Researcher: This site on a RimJ/RimL family protein N-acetyltransferase from Arcanobacterium phocae mixes aromatic side chains with acidic and basic ones. How does an antibody Fv cover the greasy surface while accommodating the charges? Numbering is sequential along each chain.

Target: MVFVRKFVQADAPAILAAFHSDPDMKRQGNVSTLEEARRYIRQFTDSDSMDAWVVDCDGRAVGLVGVSFDRENRNGWFFYWMSAEYRGRGWTSIAARTIANWALSEGGMERLELGYRVNNPQSAFVAHAAGFIREGLERSKFFSKWSAYRC

Starting Fv: VH: EVQLVESGGGLVKPGGSLRLSCAASGFTFSRYGMHWVRQTPEKRLEWVATINSRGNKTYFPDSVKGRFTISRDNAKNSLYLQMNSLRAEDTAVYYCAREGKGRFGGFGKLMDVWGQGTTVTVSS VL: DIVMTQTPLSLSVTPGQPASISCKSSQRLDYLEFVTLLNWYLQKPGQSPQLLIYYALYRFSGVPDRFSGSGSGTDFTLKISRVEAEDVGVYYCMQDLFFPLTFGGGTKVEIK

Co-folded model of the target and the binder:
């Protein structure tokens, strides 16, 4: 069973495993020890400007979808990742669409933005599936920017 | 214009207390986290305290934990630092700073607006 | 605690020439893709610190494009492509990944 839920501290071993699943996970954070995994979780659970949901697969946290809010401008910065062994199953796309729809309705945002490196076709696929529209490319930063808007 | 103005600094003996204030204007104060940062006579910058936008979470380094308290009054657009059991090493210029928002939202604790500072001298 | 080490301690630059300041952290500062939690501040003589660069790479609003930040992981650099008289002051890096927030010791930039 796959669904989204909030973090709990018991997720720390799974978060550590996810960060060790592929060298490219270093771009998503600095998590090399269990204590660092606990800190990683706390930065979301202690925040009043961000919300993050784990993708739960049979009780195991395997991925993340999150939003960093600018409530003054009703703009949210959207981000997500999936542990390497769980990629390619459509789970990130479903989770991302669910959270994006929530953020643009109950979450009170007028606009969401996200970005990723131009050589990342999986992130492009997820953005498209979640209802984002590509707005531009910053070649000097190798950065592709996407937005979604409240209907 | 966004402004932060500190006050309440002065000369105090070791073991004494001071309360610093920071008056905010030109932005919606209740939507921003706030920080206190001090600059020692040697020109080192040292983080002192953080409070979230709602005022219900506070953070301190071990050097001041238990002696300093940070608080805010969102209705008065004011931030406070209560300093107790002061020591000579607390001598510094104290700045308040607003936690800003970057290009990708409000990650981290970037400090985009600083006050002019208020001087605290702890000396016999 | 994350220790931030800046080099050099001071730098004397001929106007119009480039300057480069190094900051090294005792731990990696990666947070999210494109978000590395390393900031640069400038304190001009007689002024408060002001934000120059955030997320290691991004200029804050109003900062001239002669300033650039680079680096990842533990090694970071602030570059000034052509130093001007108004760039004199002390430059500080700061990590904001974990509490306690910690600053580098500062790099004083002067004009020859």
């Amino acid at each position: 069973m796959v669904f989204v839920r909030k973090f709990v501290q018991a997720d720390a071993p799974a978060i550590l495993a996810a960060f060790h699943s592929d060298p490219d996970m270093k771009r998503q954070g600095n998590v090399s020890t269990l204590e660092e995994a606990r800190r990683y979780i706390r930065q979301f659970t202690d925040s009043d400007s961000m919300d993050a949901w784990v993708v739960d697969c049979d009780g195991r946290a395997v991925g993340l979808v999150g939003v960093s809010f600018d409530r003054e401008n009703r703009n949210g910065w959207f981000f997500y990742w999936m542990s390497a062994e769980y990629r390619g199953r459509g789970w990130t796309s479903i989770a991302a669409r669910t959270i994006a729809n929530w953020a643009l309705s109950e979450g009170g945002m007028e606009r969401l933005e996200l970005g990723y490196r131009v050589n990342n076709p999986q992130s492009a696929f997820v953005a498209h599936a979640a209802g984002f529209i590509r707005e531009g490319l910053e070649r000097s930063k190798f950065f592709s920017k996407w937005s979604a808007y409240r209907c | 214009e966004v402004q932060l103005v500190e006050s309440g600094g002065g000369l105090v003996k070791p073991g004494g207390s001071l309360r610093l204030s920071c008056a905010a204007s030109g932005f919606t104060f209740s939507r921003y986290g706030m920080h206190w940062v001090r600059q020692t006579p040697e020109k080192r910058l040292e983080w002192v305290a953080t409070i979230n936008s709602r005022g219900n979470k506070t953070y301190f380094p071990d050097s001041v934990k238990g002696r300093f308290t940070i608080s805010r009054d969102n209705a008065k657009n004011s931030l406070y630092l209560q300093m107790n059991s002061l020591r000579a090493e607390d001598t510094a210029v104290y700045y308040c700073a607003r936690e800003g928002k970057g290009r990708f939202g409000g990650f981290g604790k970037l400090m985009d607006v600083w006050g002019q500072g208020t001087t605290v001298t702890v000396s016999s | 605690d994350i220790v931030m080490t800046q080099t050099p301690l001071s730098l004397s630059v001929t106007p119009g020439q480039p300057a480069s300041i190094s900051c090294k952290s005792s731990q990696r500062l990666d947070y999210l893709e494109f978000v590395t939690l390393l900031n640069w501040y400038l304190q001009k003589p007689g002024q408060s610190p002001q934000l120059l660069i955030y997320y290691a790479l991004y200029r804050f609003s109003g900062v001239p494009d002669r300033f650039s930040g680079s680096g990842s992981g533990t090694d970071f650099t602030l570059k000034i492509s052509r130093v001007e008289a108004e760039d004199v002051g002390v430059y500080y890096c700061m990590q904001d990944l974990f509490f306690p927030l910690t600053f580098g010791g500062g790099t004083k930039v002067e004009i020859k």

Modeller: Each round is compared with the baseline, the best design so far. All structures and binding effects are computed, and none has been measured.

Researcher: How does heavy-chain p.Arg54Lys alter recognition of the target?

Modeller: Predicted recognition is essentially unchanged. In CDR-H2, arginine rests against target Asp48, while the shorter lysine keeps the charge but hardly reaches it. That packing seems to matter little, and the baseline stays.

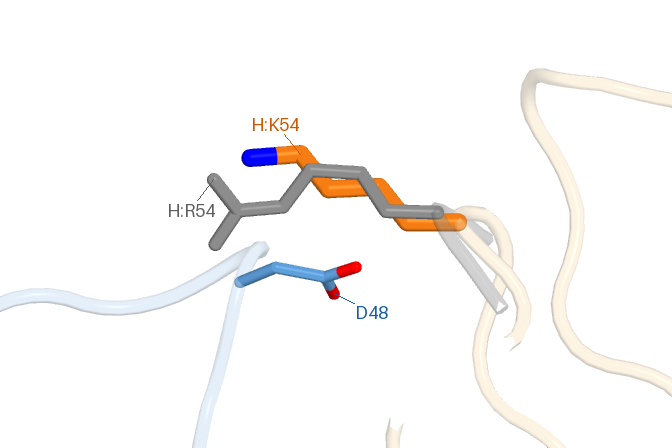
Heavy-chain p.Arg54Lys beside target Asp48, with the old side chain gray, the new one orange and target residues blue. Throughout, dashed lines are the polar contacts of just the one model drawn; some don't hold up in repeat predictions, and the text doesn't count them.

Researcher: Tighter or looser binding after light-chain p.Arg28Asp?

Modeller: Looser, by prediction, so arginine stays. Its backbone, in CDR-L1, hydrogen-bonds to target Asn30. Aspartate reverses the charge, but cannot be placed reliably, leaving the structural cause uncertain.

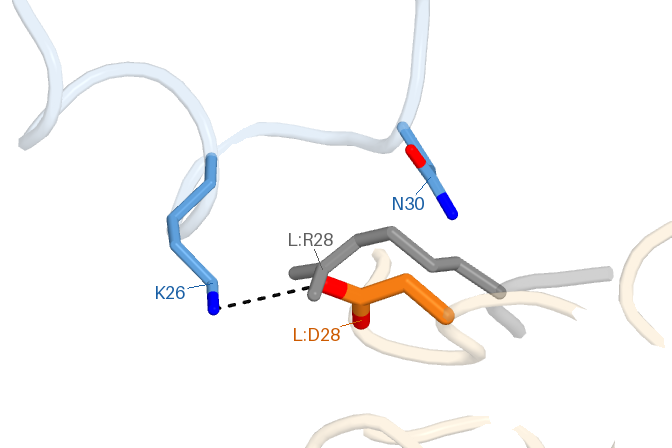
Light-chain p.Arg28Asp with target Lys26 and Asn30.

Researcher: How's binding affected by light-chain p.Tyr31Phe + p.Leu57Asp?

Modeller: Very positively in the predictions, and the pair enters the baseline. In CDR-L1, Phe31 keeps tyrosine's contacts with target Gly29 and Gln43 and adds packing against Phe44 and Met50, nonpolar neighbours that may suit a ring without a hydroxyl. In CDR-L2, Asp57 forms a salt bridge with target Lys141, which leucine only grazes. Heavy-chain Tyr59 and Arg103 also gain contacts with target Asp46 and Glu113, respectively. Neither substitution can be credited alone.

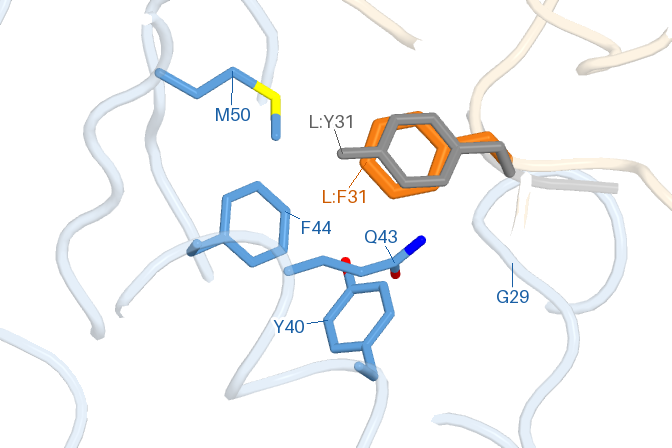
Light-chain p.Tyr31Phe with target Gly29, Gln43, Phe44 and Met50.

Researcher: Predict the consequence of light-chain p.Arg28His + p.Asp57Ser for target engagement.

Modeller: Probably no change, so the baseline holds. His28 still lies against target Asn30 but loses the backbone hydrogen bond. Ser57 replaces the salt bridge to target Lys141 with hydrogen bonds, suggesting that a neutral polar partner may suffice, although the two substitutions could offset each other.

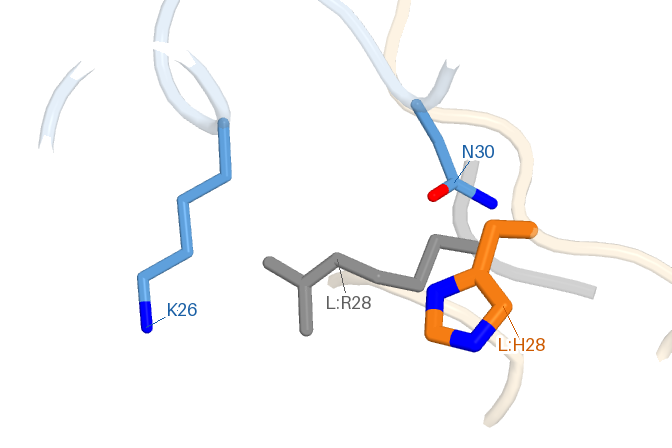
Light-chain p.Arg28His with target Lys26 and Asn30.

Researcher: Is the light-chain p.Phe31Tyr + p.Leu32Lys variant worse at binding than the baseline?

Modeller: Yes, it is predicted to be far worse and is dropped. Tyr31 hydrogen-bonds to target Gln43 but loses contact with Gly29, Phe44 and Met50. Leu32 packs against target Phe79, whereas lysine lies against Gln28 instead. Both positions give up hydrophobic contacts, a plausible cause, though their shares cannot be separated.

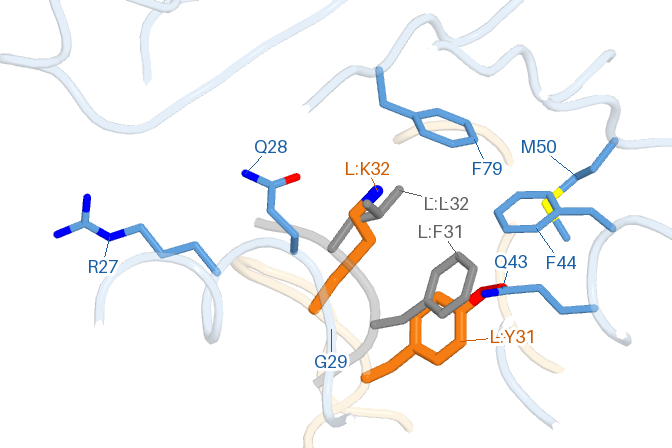
Light-chain p.Phe31Tyr + p.Leu32Lys with target Gln28, Gln43, Phe44, Met50 and Phe79.

Researcher: How does light-chain p.Phe98Met alter recognition?

Modeller: Modelled recognition is about the same, and phenylalanine stays. This CDR-L3 ring touches target Arg39 and Gln43, while methionine keeps only Arg39. A flexible nonpolar side chain appears adequate here.

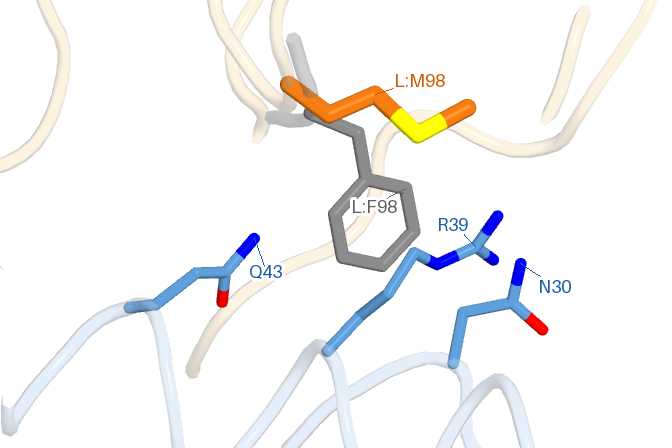
Light-chain p.Phe98Met with target Asn30, Arg39 and Gln43.

Researcher: Tighter or looser after heavy-chain p.Phe104Asp?

Modeller: Looser binding is expected, so it is not kept. In CDR-H3, Phe104 sits against target Trp77 and Phe143, and its backbone hydrogen-bonds to Ser68. Aspartate retains only the Trp77 contact. A small carboxylate probably covers these aromatic rings poorly and is costly to pull out of water.

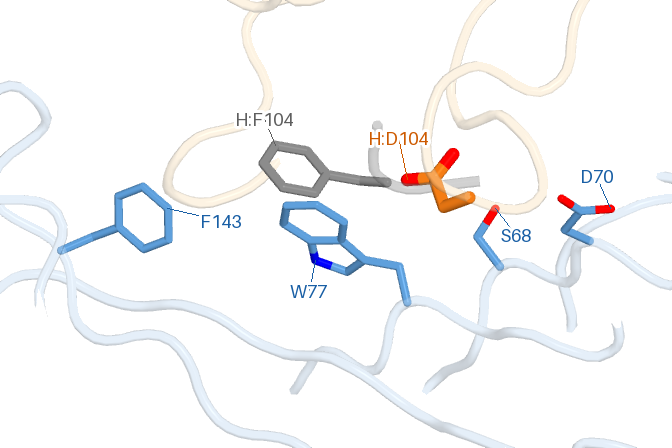
Heavy-chain p.Phe104Asp with target Ser68, Trp77 and Phe143.

Researcher: How's binding affected by heavy-chain p.Phe104Ile + light-chain p.Phe98Tyr?

Modeller: Negatively, as computed, and both phenylalanines stay. Heavy-chain Ile104 still contacts target Trp77 and Phe143 but loses the backbone bond to Ser68. Light-chain Tyr98 keeps target Arg39 and loses Gln43. The salt bridge from heavy-chain Arg103 to target Glu113 also disappears. A flat ring may fit position 104 better than a branched chain, but this pair does not isolate that.

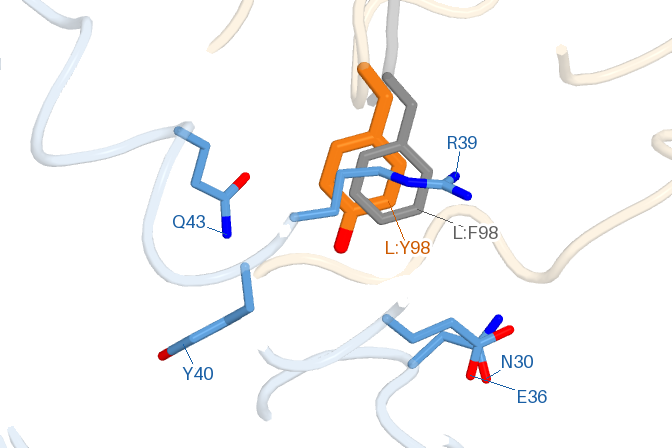
Light-chain p.Phe98Tyr with target Arg39, Tyr40 and Gln43.

Researcher: What do you predict for engagement with heavy-chain p.Arg103Leu + light-chain p.Tyr58Asp?

Modeller: Probably much weaker engagement, so neither is kept. Heavy-chain Arg103 pairs with target Glu113, despite lying near the like-charged Lys145. Leucine loses that bridge and only brushes target Lys141, while neighbouring CDR-H3 backbone bonds to target Ser68 and Phe69 are lost. Light-chain Asp58 trades tyrosine's packing against target Lys141 for a salt bridge. Disturbed CDR-H3 anchoring could explain the result, though losing the tyrosine may contribute.

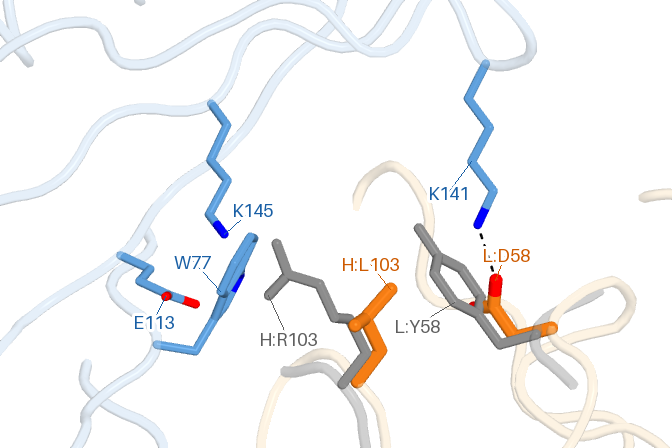
Heavy-chain p.Arg103Leu + light-chain p.Tyr58Asp with target Glu113, Lys141 and Lys145.

Researcher: Does heavy-chain p.Tyr59Ala bind worse than the baseline?

Modeller: No, it is predicted to be roughly equivalent, and the baseline stands. This CDR-H2 tyrosine leans on target Asp46 and hydrogen-bonds to its backbone. Alanine makes no lasting contact, so those interactions appear dispensable.

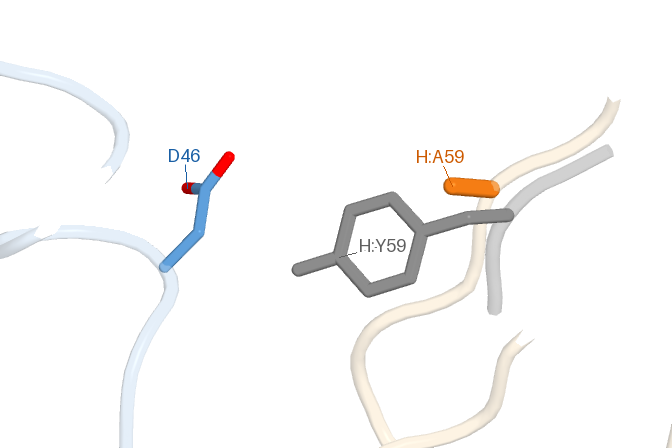
Heavy-chain p.Tyr59Ala with target Asp46.

Researcher: How does heavy-chain p.Tyr32His change recognition?

Modeller: Predicted recognition hardly moves, and tyrosine stays. From CDR-H1, it packs against target Glu72 and hydrogen-bonds to it, whereas histidine scarcely reaches it. This hydrogen bond may be worth little more than the bonds to water it replaces.

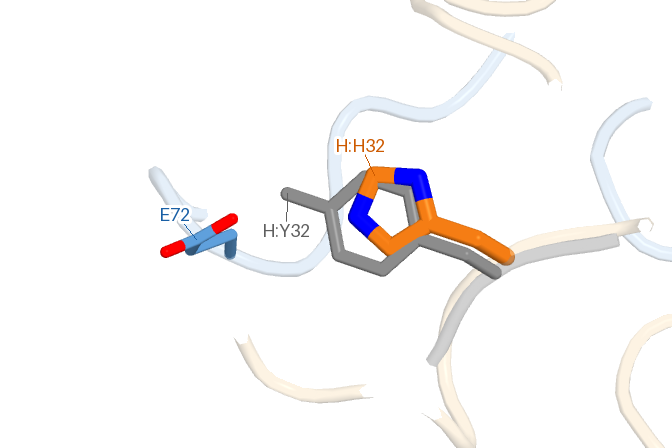
Heavy-chain p.Tyr32His with target Glu72.

Researcher: Tighter or looser with light-chain p.Asp30Leu?

Modeller: Tighter, as modelled, and leucine joins the baseline. The CDR-L1 aspartate only skims target Lys26, Gly29 and Asn30, while leucine settles against Arg27. Arginine has a hydrocarbon stem, so nonpolar packing may serve better than an acid with no salt bridge. The gain comes despite losing the backbone bond between light-chain Phe31 and target Gly29.

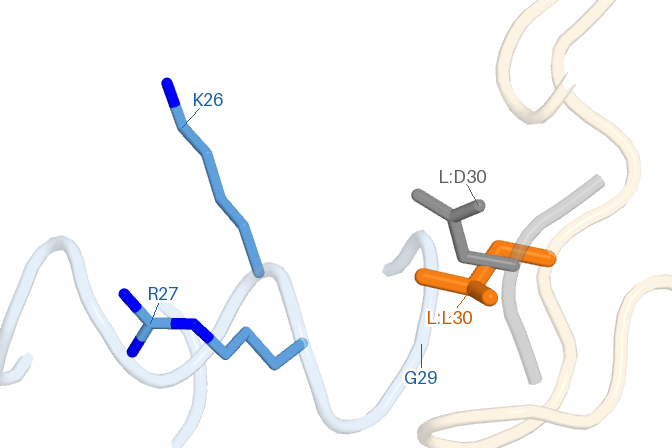
Light-chain p.Asp30Leu with target Lys26, Arg27 and Gly29.

Researcher: How's binding affected by heavy-chain p.Lys57Ser + p.Phe107Arg?

Modeller: Very negatively, by prediction, so the pair is dropped. In the baseline, CDR-H2 Lys57 forms a salt bridge with target Asp46 and bonds to the Thr45 backbone. CDR-H3 Phe107 nestles among target Met50, Ser68, Trp77 and Phe79. Neither replacement has a dependable modelled position. Putting a charge into that largely hydrophobic patch is a plausible cause, but only an inference.

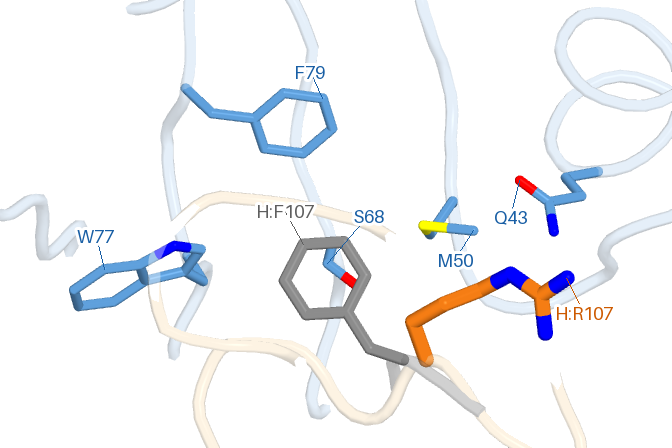
Heavy-chain p.Phe107Arg with target Met50, Ser68, Trp77 and Phe79.

Researcher: Predict the effect on engagement of heavy-chain p.Lys57Thr.

Modeller: Probably no change, and lysine stays. Threonine gives up the bond to target Thr45 and the bridge to Asp46, which it hardly contacts. Lysine thus seems dispensable, pointing toward p.Phe107Arg as the previous round's main problem, although serine and threonine need not behave alike.

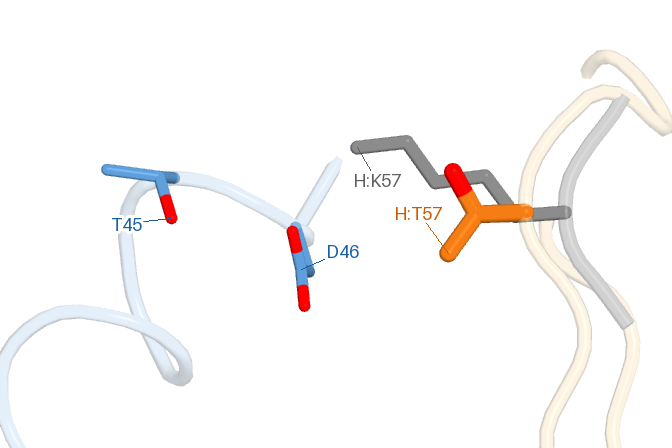
Heavy-chain p.Lys57Thr with target Thr45 and Asp46.

Researcher: Is heavy-chain p.Arg31Tyr worse at binding than the baseline?

Modeller: No, it is predicted to be better and is carried forward. In the baseline, this CDR-H1 arginine makes only glancing contact with target Arg71 and Glu72. Tyrosine packs against both, and heavy-chain Thr28 gains hydrogen bonds to target Glu72. A neutral ring plausibly covers this mixed-charge pair without repelling its arginine.

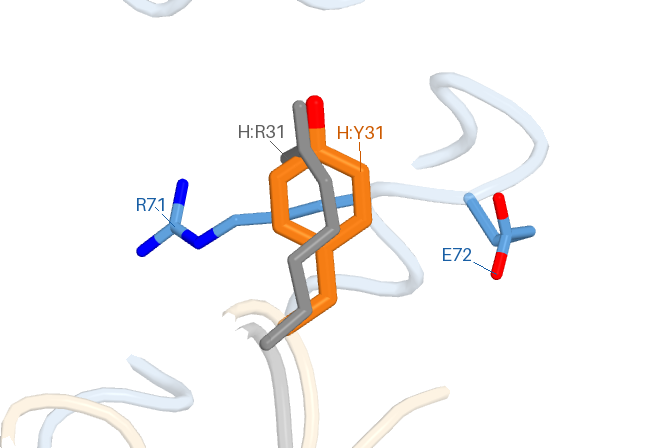
Heavy-chain p.Arg31Tyr with target Arg71 and Glu72.

Researcher: Which design comes out best overall?

Modeller: The one carrying heavy-chain p.Arg31Tyr and light-chain p.Asp30Leu + p.Tyr31Phe + p.Leu57Asp. Its predicted binding is far better than the starting design's, and its interface is modelled with confidence.

Final Fv: VH: EVQLVESGGGLVKPGGSLRLSCAASGFTFSYYGMHWVRQTPEKRLEWVATINSRGNKTYFPDSVKGRFTISRDNAKNSLYLQMNSLRAEDTAVYYCAREGKGRFGGFGKLMDVWGQGTTVTVSS VL: DIVMTQTPLSLSVTPGQPASISCKSSQRLLFLEFVTLLNWYLQKPGQSPQLLIYYADYRFSGVPDRFSGSGSGTDFTLKISRVEAEDVGVYYCMQDLFFPLTFGGGTKVEIK

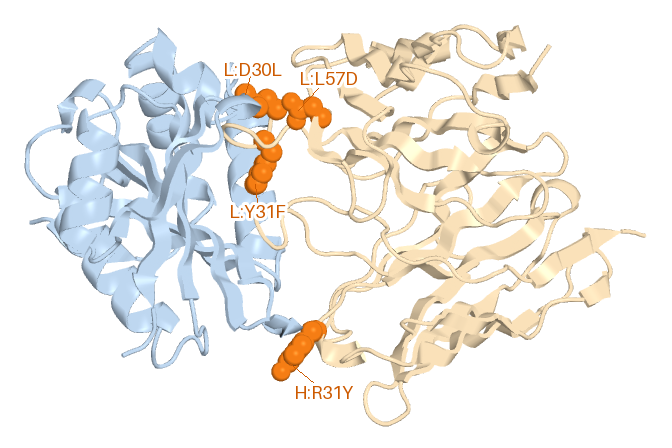
The whole final complex, with the target pale blue, the binder pale orange and side chains that differ from the start as orange spheres.

Researcher: What does this target want from a binder?

Modeller: The predictions favor a hydrophobic core built from both chains. Heavy-chain Phe104 and Phe107 cover the patch around target Trp77, while light-chain Phe31 and Leu32 meet target Phe44, Met50 and Phe79. Around it, they favor neutral packing against charged residues: light-chain Leu30 on target Arg27, and heavy-chain Tyr31 on target Arg71 and Glu72. Paired substitutions also suggest keeping heavy-chain Arg103 for target Glu113, and offering target Lys141 an acidic or polar residue at light-chain 57 beside Tyr58.

Heavy-chain 32, 54, 57 and 59 and light-chain 98 each tolerate the single substitution tried, so a visible contact need not be an important one. The predictions argue against charges in the hydrophobic core, an acid at light-chain 28 and, less certainly, a hydroxyl on the light-chain 31 ring.